The starting design was a 73-residue minibinder that sat with a loop and its second helix against a type II toxin-antitoxin system VapC family toxin from a Candidatus Diapherotrites archaeon. All structures and binding outcomes here were computed, and none was measured.

Target sequence: MGEKLDYVIDTSAWVEYLLGTSRGGKVKHLLETPGNRFFTMDCCVAEVYAWAKRQGADFGELLRAIKSDSSIIQADLNDWIEAADLRDELRKGGGKTSLMDAVQVIMTRRLGARNLSADYDFKQVKKAKLI

Starting design: SRVLRELKKLKKKPFVTPFLLRFTLLILAKTAKKPLSKEELKVIEKIRKKNKISKKQAQDIIDDFDKKRKESQ

The two are predicted to dock like this:
Amino acid sequence: MGEKLDYVIDTSAWVEYLLGTSRGGKVKHLLETPGNRFFTMDCCVAEVYAWAKRQGADFGELLRAIKSDSSIIQADLNDWIEAADLRDELRKGGGKTSLMDAVQVIMTRRLGARNLSADYDFKQVKKAKLI
Amino acid sequence: SRVLRELKKLKKKPFVTPFLLRFTLLILAKTAKKPLSKEELKVIEKIRKKNKISKKQAQDIIDDFDKKRKESQ
Repeated sequence: MGEKLDYVIDTSAWVEYLLGTSRGGKVKHLLETPGNRFFTMDCCVAEVYAWAKRQGADFGELLRAIKSDSSIIQADLNDWIEAADLRDELRKGGGKTSLMDAVQVIMTRRLGARNLSADYDFKQVKKAKLI
Repeated sequence: SRVLRELKKLKKKPFVTPFLLRFTLLILAKTAKKPLSKEELKVIEKIRKKNKISKKQAQDIIDDFDKKRKESQ
């Protein structure tokens, strides 16, 4: 029986996957493994949109891919406030964690999930899966 | 041709998503003056098979290339 895990996919992991990089191959493998569930924060969708727009890419195809492979989720105000506290804590360890990064950690904790990221700031977080 | 060269570069990537294939062809279509050649279509088919992209999805992408090319003329 395979391990079933839930993942929150961030902007960096999506970009690596969409561009077919070697690091994106880890995302591809997880997406192809039966039983896993994937979530994408709405703010990460917005970041991918901005990135796609700068590249001249069609966001509609991109949005369909994200929605096909994951469920889009939102943080509420309390989640953001918890993220602010977490960001301060993570920065004590010498990291450069943004508020956006911290809210993704908060959401992964609420879901009992892991954060799937190519961003090395997440390697200080126990449940982050770096690619 | 430029299209063929870029498709060969795409074929060498670790993997190719439908998004990446469409994105690559969209960029190329903006300056393409001719439809995709038989050789270019063969490279696309190799990419499709290797990356388990459906025939319908690949055909939609090819059709979008032709639409964009004509719009850019």

From the binder's loop, Phe15 lay against target Tyr17, Gly20, Gly24, Gly25 and Lys28, while Lys13 and Thr17 hydrogen-bonded to the target backbone. From the helix, Phe19 and Leu20 met target Leu18 and Leu19, respectively, Phe23 reached target Gln55 and Ala57, and Arg22 formed a salt bridge with target Glu61.

The first design swapped proline 18 to glutamate, leucine 20 to valine and isoleucine 27 to phenylalanine, which seemed to hurt predicted binding badly. No reliable pose emerged. Pro18 had grazed target Glu61, so a glutamate there may have been repelled, and valine may have fallen short of target Leu19, but the effects could not be separated.

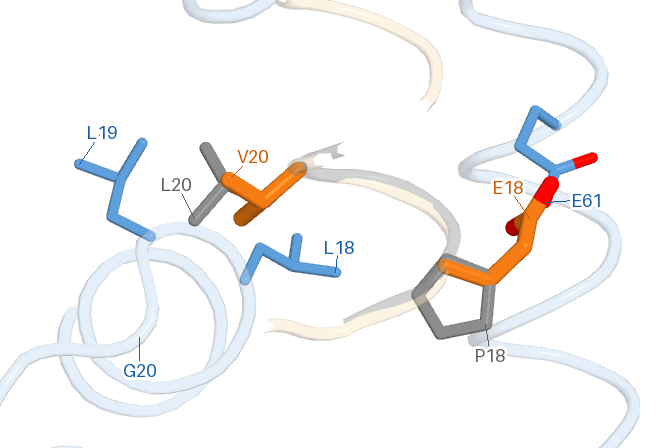
Leucine 20 to valine and proline 18 to glutamate, overlaid on the earlier pose, with old side chains gray, new ones orange, and target Leu18, Leu19 and Glu61 blue. Throughout, dashed lines are the polar contacts of just the one model drawn; the text counts only contacts that most of the models share.

With isoleucine 53 to methionine, alanine 58 to leucine and aspartate 64 to serine, predicted binding was enhanced. None of these positions held a steady target contact before or after, so the contacts did not explain the gain. All three swaps were carried forward.

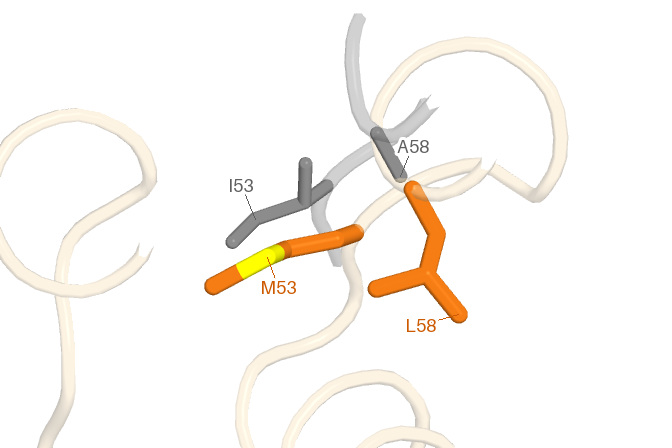
Isoleucine 53 to methionine and alanine 58 to leucine, with no target residue nearby.

Modelled binding after swapping proline 14 to glutamine was weaker. Proline had brushed target Gly20, Thr21 and Ser22, whereas glutamine found no lasting partner. The hydrogen bond from binder Lys13 also moved from the backbone of target Leu19 to Gly20, suggesting that the loop had shifted.

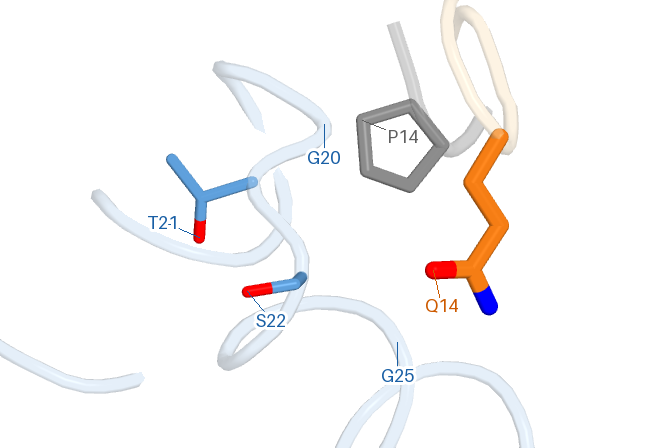
Proline 14 to glutamine, near target Gly20, Thr21 and Ser22.

Changing proline 14 to aspartate reduced computed binding too. The same light contacts disappeared. Since both a neutral and a charged replacement fared worse, proline's ring probably helped by restraining the loop just before binder Phe15.

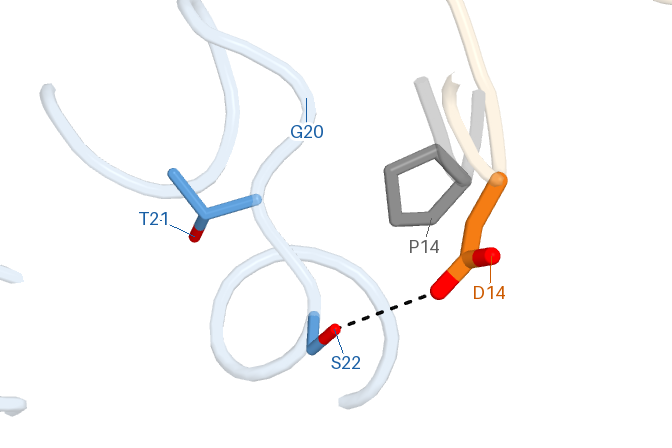
Proline 14 to aspartate, near target Gly20, Thr21 and Ser22.

The phenylalanine 15 to isoleucine design was expected to bind far less tightly than the best design so far. It could not be placed with confidence. The target glycines under Phe15 left backbone exposed for a flat ring to lie on, and a branched side chain probably fitted that surface poorly.

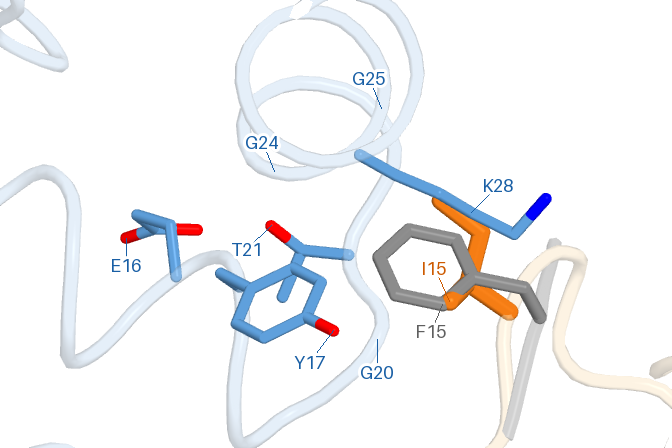
Phenylalanine 15 to isoleucine, overlaid on the earlier pose by target Tyr17, Gly24 and Lys28.

Swapping phenylalanine 15 to methionine appeared to do great harm to predicted binding. Again there was no dependable pose. Methionine is hydrophobic, unbranched and flexible, so the patch between target Tyr17 and Lys28 seemed to need the ring's shape as well as its greasiness.

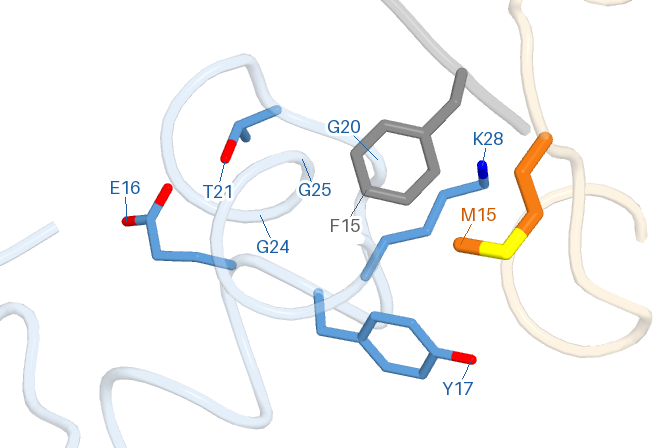
Phenylalanine 15 to methionine, by target Tyr17, Gly24 and Lys28.

With phenylalanine 19 to leucine, modelled binding improved. The ring had rested on target Leu18, Ala57 and Leu62; leucine settled on Glu61 and Leu62. Binder Glu6, Lys13 and Phe23 gained packing on target Ile131, Leu19 and Asp58, respectively, although binder Thr17 lost its hydrogen bond and Phe23 left target Gln55. The smaller side chain may have let the binder reseat itself, and it was kept.

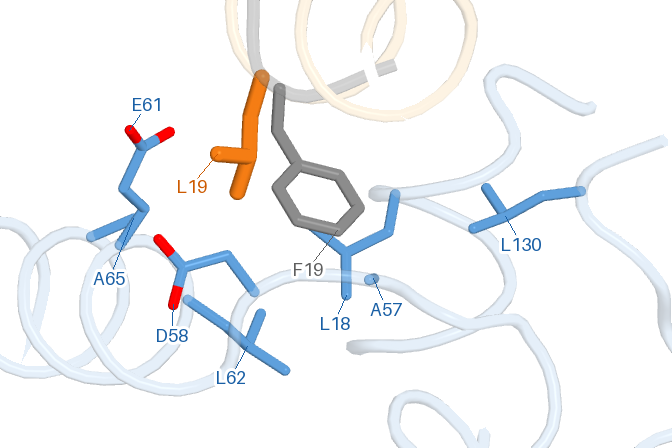
Phenylalanine 19 to leucine, among target Leu18, Ala57, Glu61 and Leu62.

After proline 14 to arginine, threonine 17 to glutamate and leucine 20 to phenylalanine, predicted binding was much weaker. The original residues had covered target Thr21, Ser22, Tyr17 and Leu19, and the new design had no convincing placement. Losing the proline had been costly before, but any of the three could have contributed.

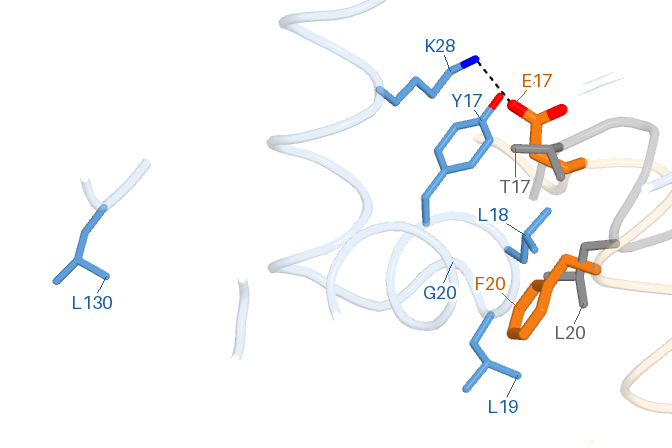
Leucine 20 to phenylalanine and threonine 17 to glutamate, near target Tyr17 and Leu19.

In this binder, isoleucine 27 to phenylalanine lowered computed binding. Ile27 had by now come to rest on target Leu130 and Ile131, and the ring kept only Ile131. Binder Lys13 and Phe23 also lost packing on target Leu19 and Glu61, as though the extra bulk had nudged the binder aside.

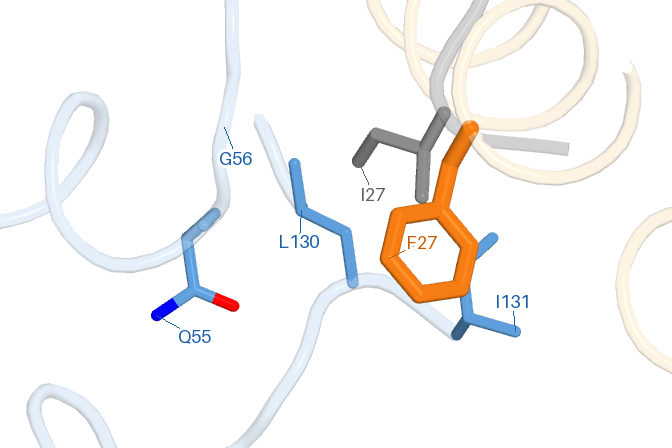
Isoleucine 27 to phenylalanine, beside target Leu130 and Ile131.

The design with leucine 19 to threonine, leucine 20 to methionine and lysine 30 to arginine was predicted to bind much more loosely than the best design so far. Its position on the target was uncertain. Binder Lys30 had only skimmed target Gly56, so disturbing the two leucines, which had engaged target Glu61, Leu62 and Leu19, seemed the likelier cause.

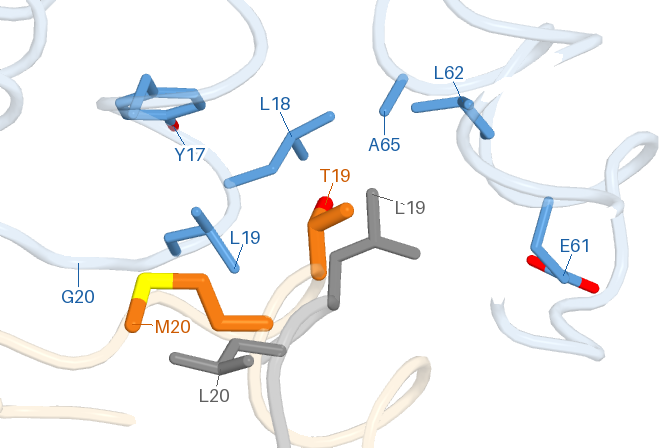
Leucine 20 to methionine and leucine 19 to threonine, near target Leu19, Glu61 and Leu62.

The isoleucine 27 to lysine swap seemed to hurt modelled binding severely. Lysine left target Leu130 and Ile131 to hydrogen-bond with the backbone of target Gln55. Binder Glu6 and Thr24 also came off target Ile131, and binder Phe23 off target Asp58. The polar contact evidently did not repay the lost packing.

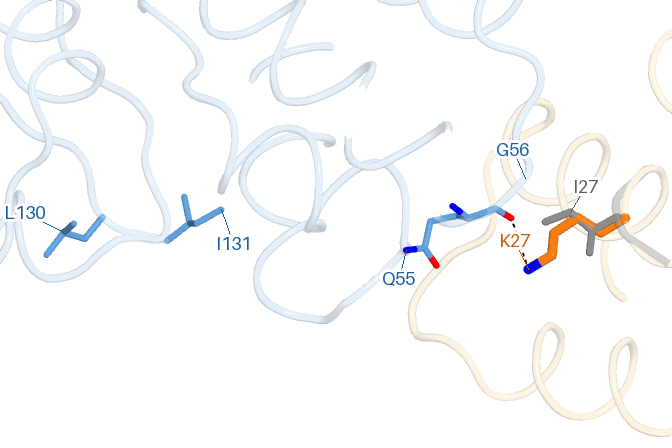
Isoleucine 27 to lysine, with target Gln55, Leu130 and Ile131.

With threonine 17 to arginine, leucine 19 to methionine and leucine 28 to isoleucine, predicted binding was greatly diminished. No trustworthy pose remained. These positions had spanned the interface, touching target Tyr17, Glu61, Leu62 and Ile131, so no single swap could be blamed.

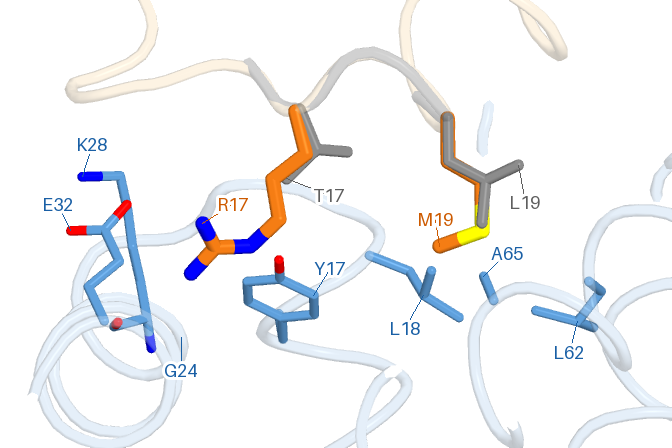
Leucine 19 to methionine and threonine 17 to arginine, overlaid on the earlier pose near target Tyr17, Lys28 and Leu62.

Computed binding after arginine 22 to lysine was stronger. In the best design so far, arginine had still leaned on target Glu61 but no longer made the starting salt bridge. Lysine kept the packing and restored the bridge, perhaps because its shorter side chain suited the spacing. The swap was carried forward.

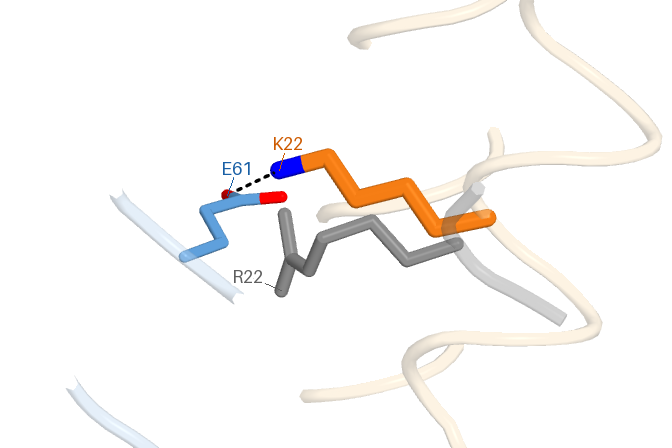
Arginine 22 to lysine, beside target Glu61.

Changing threonine 17 to methionine sharply reduced predicted binding. Methionine still touched target Tyr17, but binder Glu6 lost target Ile131, and binder Ile27 lost both Leu130 and Ile131. The longer side chain may have tilted the binder away from the target's C-terminal end.

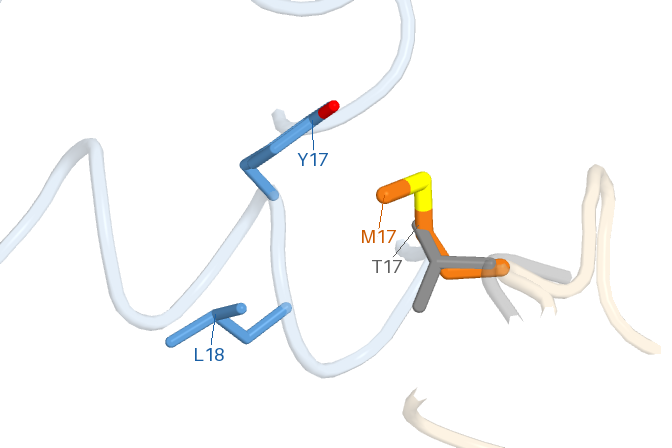
Threonine 17 to methionine, beside target Tyr17 and Leu18.

The arginine 2 to glutamine design was expected to bind about as well as the best design so far. Arginine had made only glancing contact with target Ile131 and glutamine made none that persisted, so little seemed to depend on it. The swap was not kept.

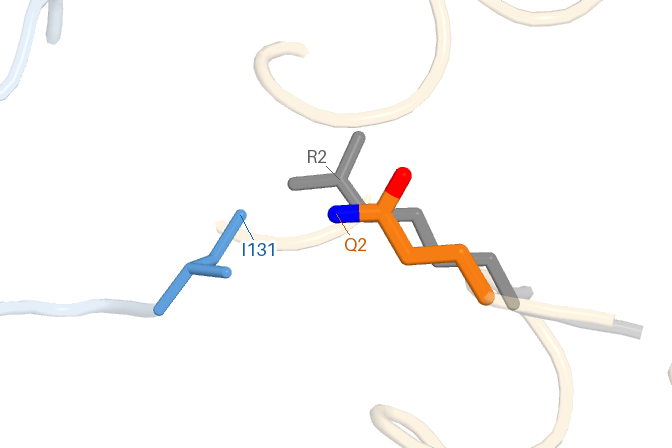
Arginine 2 to glutamine, near target Ile131.

Swapping glutamate 6 to tyrosine, leucine 20 to phenylalanine and lysine 30 to histidine appeared to damage modelled binding heavily. Tyr6 stayed on target Ile131, Phe20 spread over target Leu18, Leu19 and Leu130, and binder Phe23 also reached Leu130. Binder Leu28, however, lost target Ile131, and His30 held no contact. Those losses did not readily explain so large a fall, but broader contact was clearly no guarantee of a better fit.

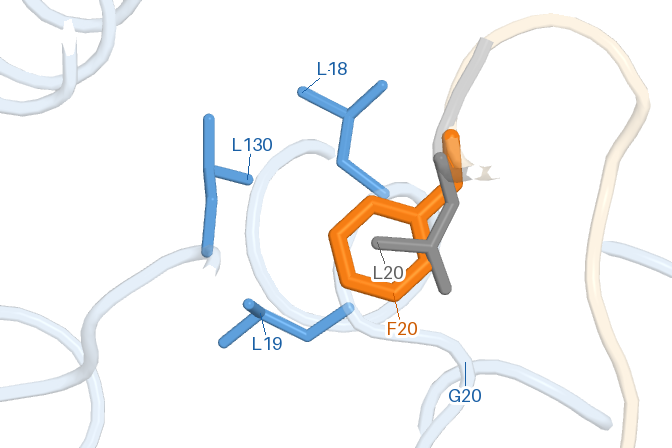
Leucine 20 to phenylalanine, among target Leu18, Leu19 and Leu130.

With phenylalanine 15 to tyrosine, lysine 22 to alanine and phenylalanine 23 to alanine, predicted binding dropped steeply. The binder could not be positioned reliably. The alanines removed the salt bridge and a ring that had covered target Ala57, Asp58, Glu61 and Leu62, so the effect of tyrosine's hydroxyl alone remained unknown.

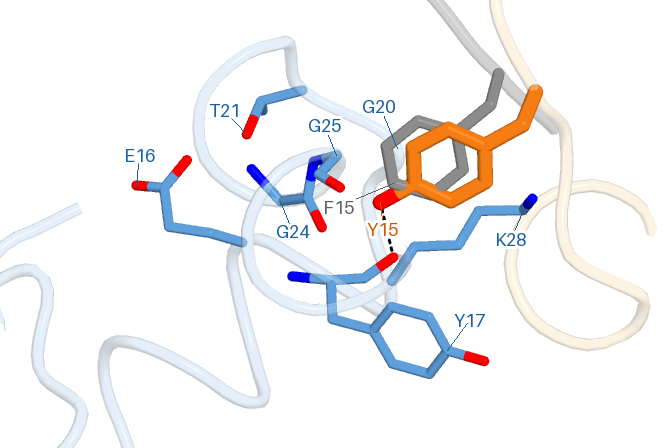
Phenylalanine 15 to tyrosine, by target Tyr17, Gly24 and Lys28.

The best design overall carried Leu19, Lys22, Met53, Leu58 and Ser64. It had a confidently modelled interface and was predicted to bind far better than the start.

Final design: SRVLRELKKLKKKPFVTPLLLKFTLLILAKTAKKPLSKEELKVIEKIRKKNKMSKKQLQDIIDSFDKKRKESQ

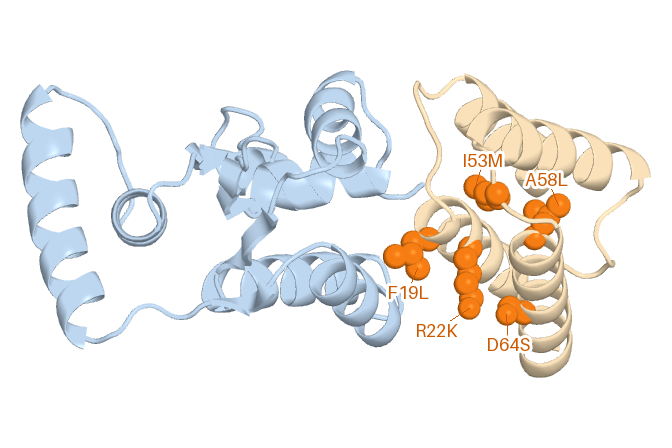
The final complex, with the target pale blue, the binder pale orange and the changed side chains as orange spheres.

In the binder's loop, the predictions favored phenylalanine at 15 on the target's glycine-rich patch, flanked by proline at 14 and a small threonine at 17, with Lys13 bonding to the target backbone. Along the helix, they favored leucine over phenylalanine at 19 against target Leu62, and lysine at 22 opposite target Glu61. Isoleucine at 27 suited target Leu130 and Ile131, with binder Glu6, Thr24 and Leu28 gathered around the latter. Binder Leu20 and Phe23 looked worth keeping, though they were changed only alongside other residues, and the three swaps away from the interface helped as a group. The things to avoid were losing the ring at 15 or the proline at 14, lengthening the side chain at 17, and putting an aromatic ring or a positive charge at 27.